Q: The target is an Lrp/AsnC family transcriptional regulator from Bacteroidota: MDIKIDEFDQKIMEILQRNARTTIKEIAGEVGMSSTPVFERIKKLEKHGYIDRYVALLNEAKLGYKMVAFVQISLTLHNLDEVNAFVDRITAFPEVMECYHTTGESDFLVKILVRDMDRFNEFILYKLSEIENLGHVRTQFALSTRKRTTEIGFK

The starting nanobody, numbered sequentially along its chain, is: QVQLVESGGGLVQAGGSLRLSCAASGYTSGIFAMGWYRQAPGKERELVAGINMRDGTTYYADSVKGRFTISRDNAKNTVYLQMNSLKPEDTAVYYCAAFLLGSNLLAYWGQGTQVTVSS

Predicted starting complex, target first:
Amino acid sequence: MDIKIDEFDQKIMEILQRNARTTIKEIAGEVGMSSTPVFERIKKLEKHGYIDRYVALLNEAKLGYKMVAFVQISLTLHNLDEVNAFVDRITAFPEVMECYHTTGESDFLVKILVRDMDRFNEFILYKLSEIENLGHVRTQFALSTRKRTTEIGFK
Amino acid sequence: QVQLVESGGGLVQAGGSLRLSCAASGYTSGIFAMGWYRQAPGKERELVAGINMRDGTTYYADSVKGRFTISRDNAKNTVYLQMNSLKPEDTAVYYCAAFLLGSNLLAYWGQGTQVTVSS
């Protein structure tokens, strides 16, 4: 444990999770501090890795990325070298948004984002099918996204 | 549940032609795409050509565009690969694949057919 997170640090992180462009002045007003200690607390949270990084979240649908698939994958070979080779290869595909090594019947759960079914077929044909270590593969398409958030609740 | 039988491979001189066939049998009702893949010794398996069995859309690796043509017999779940202007670099085992809706496998694969192009 590098540092202790107090209630003000937590409030600052809550604000930044909702909108990272919230100014130091606005944060200070909301948490009841002056700007200097807010700035110093944010630097502390960044230095110690509690704030990992800042990114823009893009509107996937407006950019034409309308199809989400969740693919469960079992490998035929499970030694460390084969597992690492699979992970390196699957995570290099830009269509792969998330990859999880899971418990249960399947080895991995992979989230794929593409424009449409034709682009999904191309991903299967050009990319996924070239991986020889695949056993069972089960695909589920999301009919809609009902909630997607990066926000951690501190309750 | 799906069986794939490839045929048409063999030895040919550079510049020559071959035609591969792949017939799918068994439980074929869910096949949405078929394709040809190849693997040379010491290399990874790569897509050569694919075809969407519903609408006939074709897909090709850049290395074979203009030389190879994939086609299908709509009634028989059979695909053909016409390989023209063959090069020594085309030497590989060619595998047919069928992709099924609702399957726990990504694809069903044939046993492969050898294509050897001599210089």

All structures and binding outcomes here are computed, not measured.

The first step combines N104->Q, L105->I and L106->F in the binder's CDR3. What happens?

A: Together they are predicted to impair binding severely. In the starting design, N104 hydrogen-bonds to the backbone at target H136 and V137, L105 grazes the same strand, and L106 rests against target I124, L128, S129 and V137. The variant has no reliable docked position, and the loss cannot be assigned to any one edit.

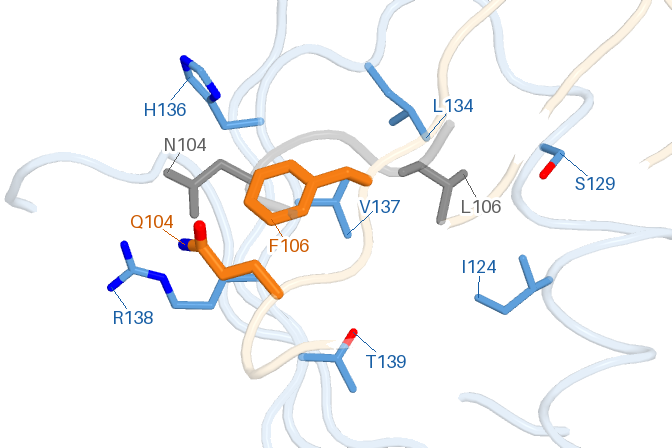
N104->Q and L106->F, overlaid on the earlier pose near target I124 and H136 to T139, with old side chains gray, new ones orange and target residues blue. Throughout, dashed lines are the polar contacts of just the one model drawn; the text follows the consensus of the predictions, so the two can differ.

Q: What about N104->I alone?

A: This is predicted to impair binding greatly. The model no longer places the binder with confidence. Isoleucine is branched and nonpolar, so it may be a poor substitute for a short polar residue beside the target's H136 and V137.

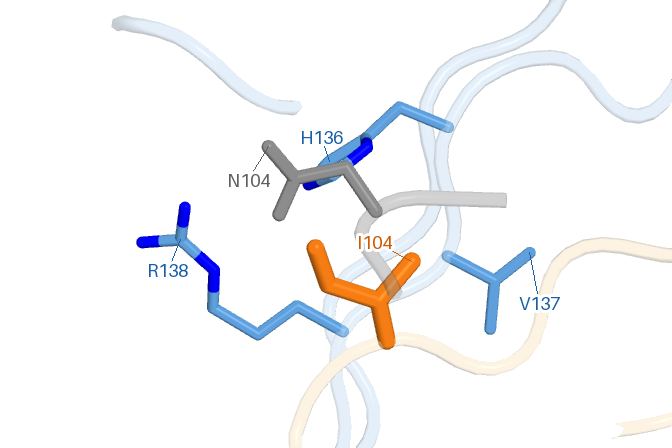
N104->I beside target H136, V137 and R138.

Q: And S103->G, next door in CDR3?

A: Predicted binding is again heavily impaired. Serine only brushes target V137, so its contacts do not explain why the pose becomes uncertain. Glycine's extra flexibility may unsettle the loop.

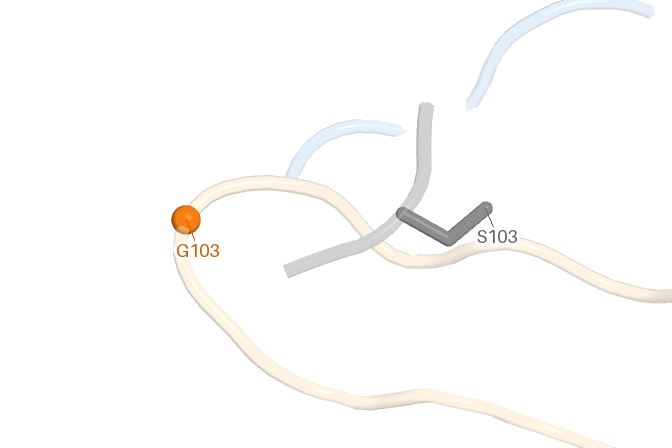
S103->G, with the variant overlaid on the earlier pose and no target residue near enough to draw.

Q: What does A33->L do in CDR1?

A: It is predicted to improve binding. Alanine has no consistent contact, whereas leucine reaches N121, I124 and L125 on a target helix, and the binder's F32 picks up target M117. The larger nonpolar side chain probably fills space over a mostly hydrophobic patch. This variant becomes the parent sequence.

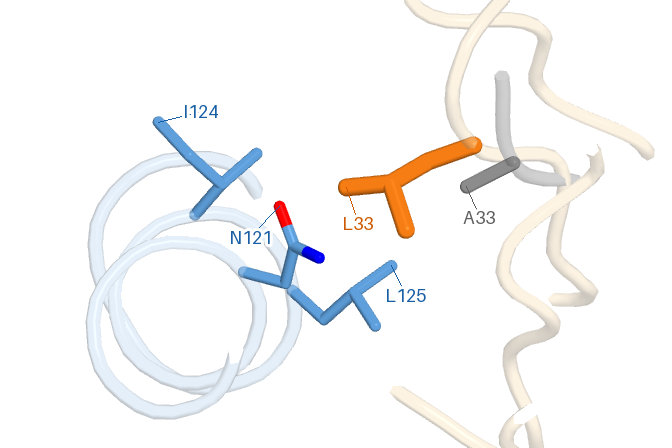
A33->L with target N121, I124 and L125.

Q: With L33 in place, how does N104->D fare?

A: The edit is predicted to improve binding, and it is carried forward. In this parent sequence, N104 hydrogen-bonds to target R138. Aspartate turns that into a salt bridge while keeping the backbone hydrogen bonds to target H136 and V137. It likely helps by adding a complementary charge with almost no change in shape.

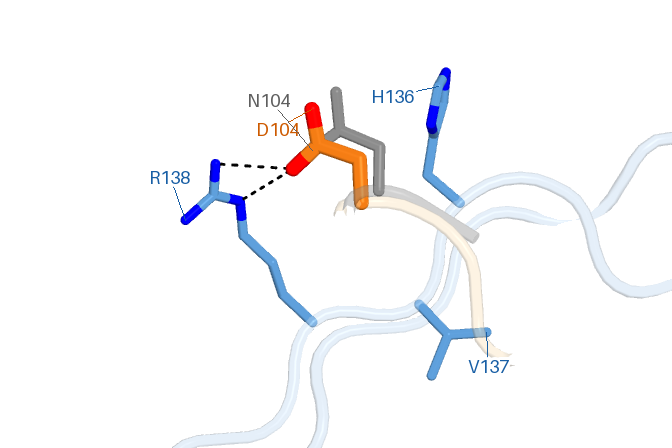
N104->D alongside target H136, V137 and R138.

Q: What does S103->G do in this new parent sequence?

A: It is predicted to impair binding sharply. Serine's light touch on target V137 and R138 gives way to glycine's on T139. Although the binder's L105 gains target I124, D104 loses its backbone bonds to H136 and V137, and the binder's F99 leaves target L125. This suggests that serine helps align the loop with the target strand.

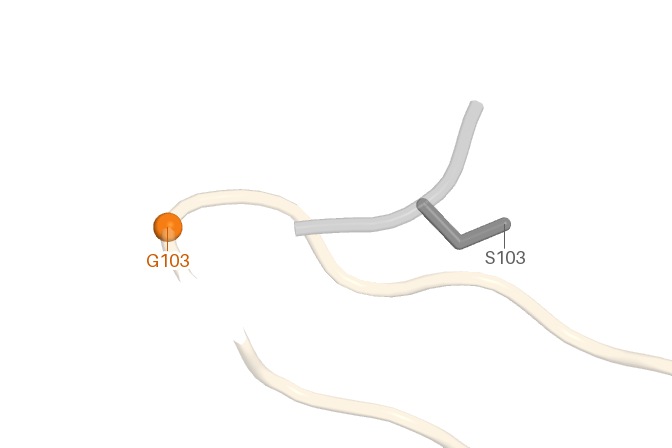
S103->G, with the old binder overlaid on the new pose and no target residue within drawing range.

Q: The next step joins N52->S and T57->R in CDR2 with L106->F in CDR3. What is the result?

A: The set is predicted to improve binding, and all three edits enter the parent sequence. Position 52 only skims target N121 before and after. T57 has no stable contact, but R57 forms a salt bridge with target D118, which the binder's Y59 now also hydrogen-bonds. F106 keeps leucine's contacts with target I124, L128 and V137, trades S129 for L134, and bonds backbone to backbone with G135.

Elsewhere, the binder's F32 moves from target M117 to F120, and framework residues Q39 and E44 lose their links to target E132 and R89. The new charge pair and the aromatic packing are both plausible contributors, but neither is isolated.

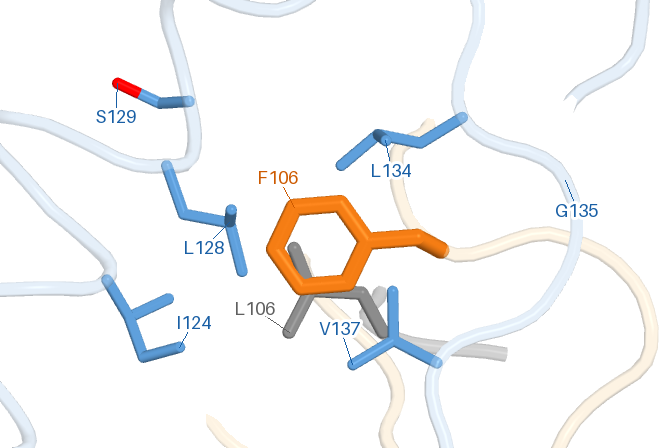
L106->F among target I124, L128, S129, L134, G135 and V137.

Q: How about D104->A?

A: Binding is predicted to be strongly impaired. By now, D104's steady contact is a backbone hydrogen bond with target H136. Alanine loses it and lies against target R138, while the binder's F32 and Y59 lose packing on target N121 and D118, respectively. A short polar side chain may help position the loop even without a persistent salt bridge.

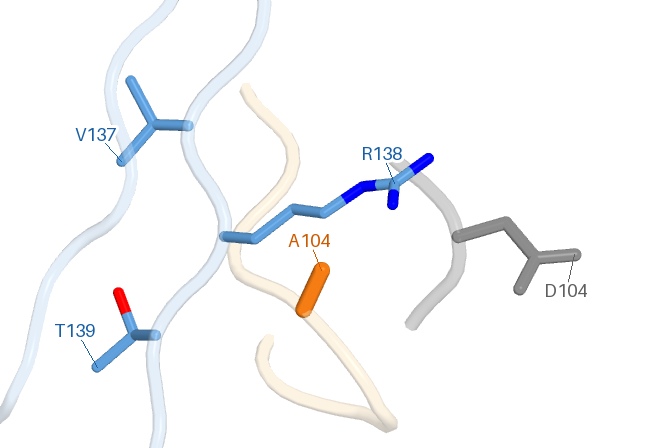
D104->A near target V137, R138 and T139, with the old binder overlaid on the new pose.

Q: What comes of F99->L, D104->E and L105->I together in CDR3?

A: The combination is predicted to impair binding badly. In the parent sequence, F99 covers target I124, L125 and S129, D104 pairs with H136, and L105 sits against G135. Each edit looks conservative, yet no dependable complex emerges. A smaller hydrophobic group, a longer acid or altered branching could each be responsible.

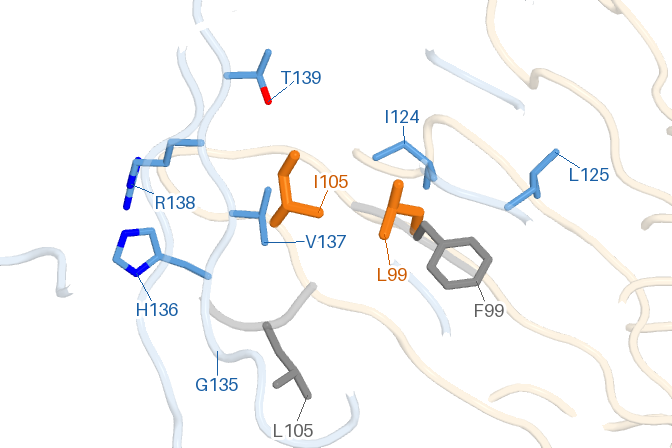
F99->L and L105->I near target I124, L125 and G135 to T139, with the variant overlaid on the earlier pose.

Q: Turning to CDR2, what does Y59->S do?

A: It is predicted to impair binding by a wide margin. Tyrosine lies along the target helix, touching D118, N121, E122 and L125 and hydrogen-bonding to D118 and N121. With serine, the docking is uncertain. It keeps a hydroxyl but presumably lacks the reach and surface that the ring provides.

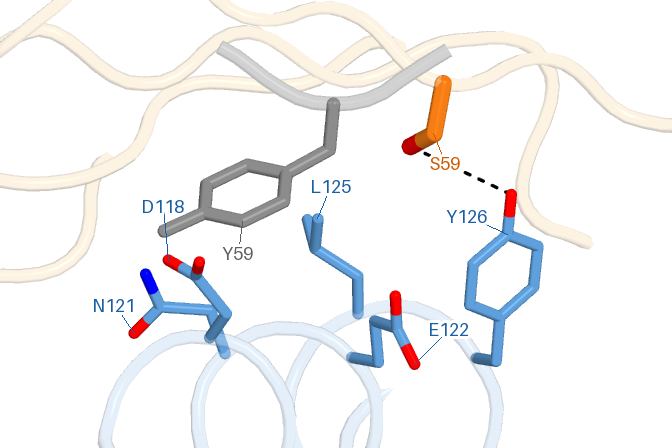
Y59->S facing target D118, N121, E122, L125 and Y126.

Q: And Y59->R at the same position?

A: Arginine is also predicted to impair binding greatly, leaving no trustworthy pose. A positive charge might seem suited to target D118 and E122, but the two substitutions suggest that this site favors tyrosine's flat ring and polar tip together.

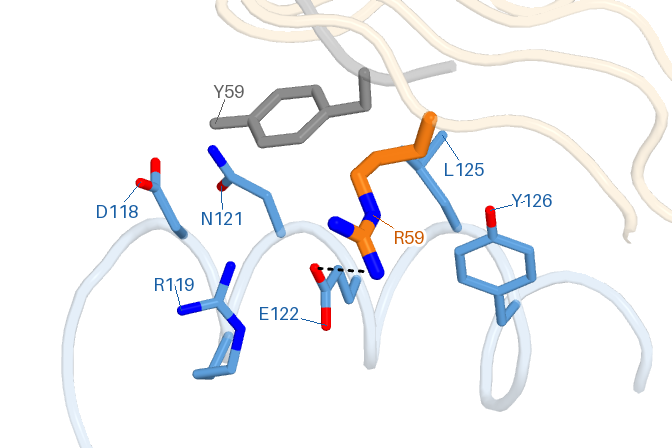
Y59->R near target D118, R119, N121, E122, L125 and Y126.

Q: Back in CDR3, what is the effect of F106->M?

A: The edit is predicted to impair binding substantially. Phenylalanine nestles among target I124, L128, L134 and V137 and bonds to the G135 backbone, whereas methionine contacts only H136. The binder shifts, regaining its earlier contacts with target M117, E132 and R89, but Y59 lets go of target D118 and F32 of target N121. A slender, flexible chain may anchor this hydrophobic site less well than a ring.

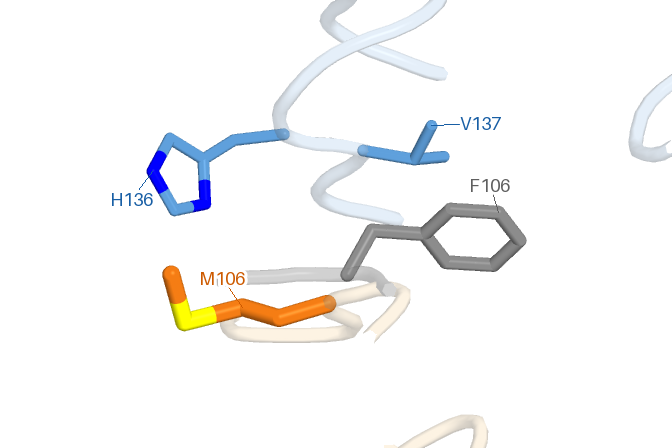
F106->M beside target H136 and V137, with the old binder overlaid on the new pose.

Q: What about L33->H in CDR1?

A: A large impairment of binding is predicted. Leucine fits against target N121, I124 and L125, while histidine yields no credible placement. Given the earlier gain over alanine, the site appears to favor bulk that is nonpolar.

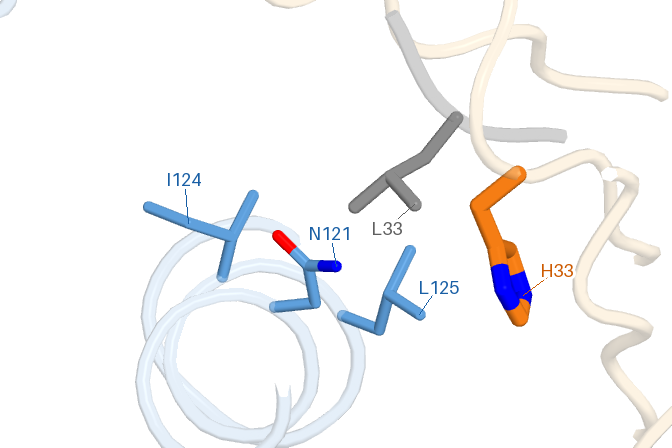
L33->H with target N121, I124 and L125.

Q: How does S103->G behave now that the parent sequence carries S52, R57 and F106?

A: Once more it is predicted to impair binding severely. Serine barely meets target H136, and glycine only grazes R138 and T139. The pose moves, restoring the older contacts with target M117, E132 and R89, but the binder's G102 loses its backbone bond to target V137, and F32 and Y59 lose some helix packing. Again, serine seems to matter through loop shape.

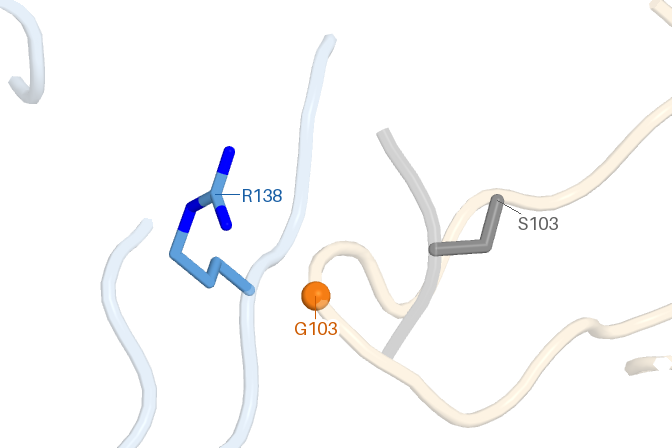
S103->G near target R138, with the old binder overlaid on the new pose.

Q: What happens with G50->E in CDR2?

A: It is predicted to impair binding drastically. Glycine sits just within reach of target L125, and with glutamate the complex cannot be modelled with confidence. There may be little room for a long charged side chain beside that hydrophobic residue.

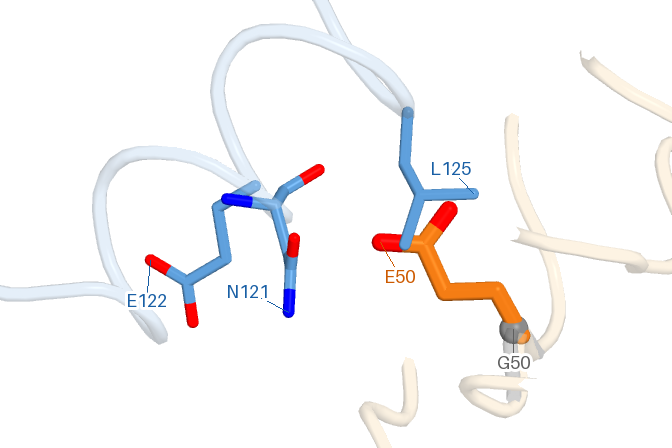
G50->E near target N121, E122 and L125, with the variant overlaid on the earlier pose.

Q: And G102->D in CDR3?

A: This edit is predicted to improve binding, and it is kept. Glycine's backbone bond to target V137 disappears, and aspartate only lightly touches V137 and R138. However, the binder's L101 gains backbone hydrogen bonds with target T139 and packs against F141. The benefit probably comes from a loop arrangement that follows the strand further, since D102 itself forms no salt bridge.

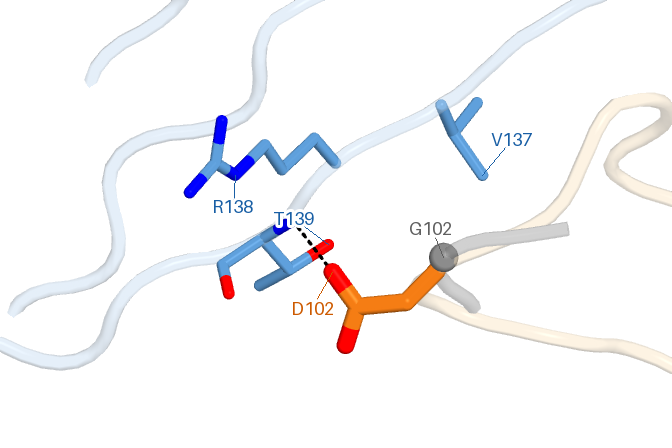
G102->D beside target V137, R138 and T139.

Q: Which design comes out best overall?

A: The one carrying A33->L, N52->S, T57->R, G102->D, N104->D and L106->F. It is predicted to improve binding greatly over the start, with a confidently modelled interface. Its sequence is: QVQLVESGGGLVQAGGSLRLSCAASGYTSGIFLMGWYRQAPGKERELVAGISMRDGRTYYADSVKGRFTISRDNAKNTVYLQMNSLKPEDTAVYYCAAFLLDSDLFAYWGQGTQVTVSS

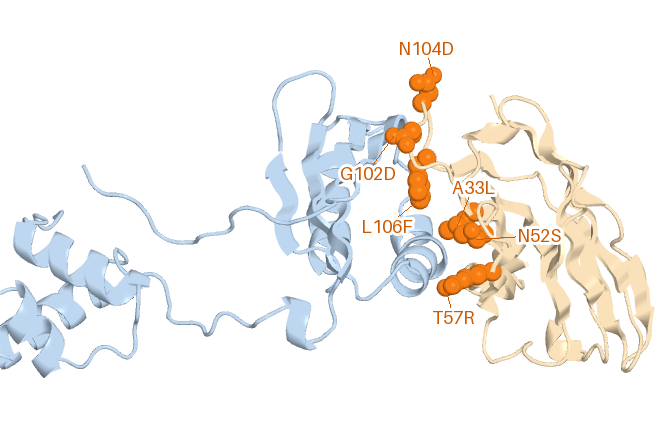
The whole final complex, with the target pale blue, the binder pale orange and side chains that differ from the start as orange spheres.

Q: What does this target want from a binder?

A: The predictions favor covering its helical surface while pairing with the neighboring strand. Around target I124, L125 and L128, they favor substantial nonpolar side chains, here the binder's L33, F99 and F106, with framework Y37 and L47 extending the interface toward target Y126 and S129. At the polar end of the helix, they favor tyrosine at binder position 59, while R57 supplies a positive partner for target D118, though its separate contribution is untested.

Along target G135 to T139, they favor a CDR3 shaped for backbone hydrogen bonds. That means aspartate at 102 and 104, serine at 103, whose backbone pairs with target V137 in the final model, and L101 reaching target F120 and F141.

They disfavor glycine at binder position 103, nonpolar residues at 104, methionine at 106, histidine at 33, glutamate at 50, and serine or arginine at 59.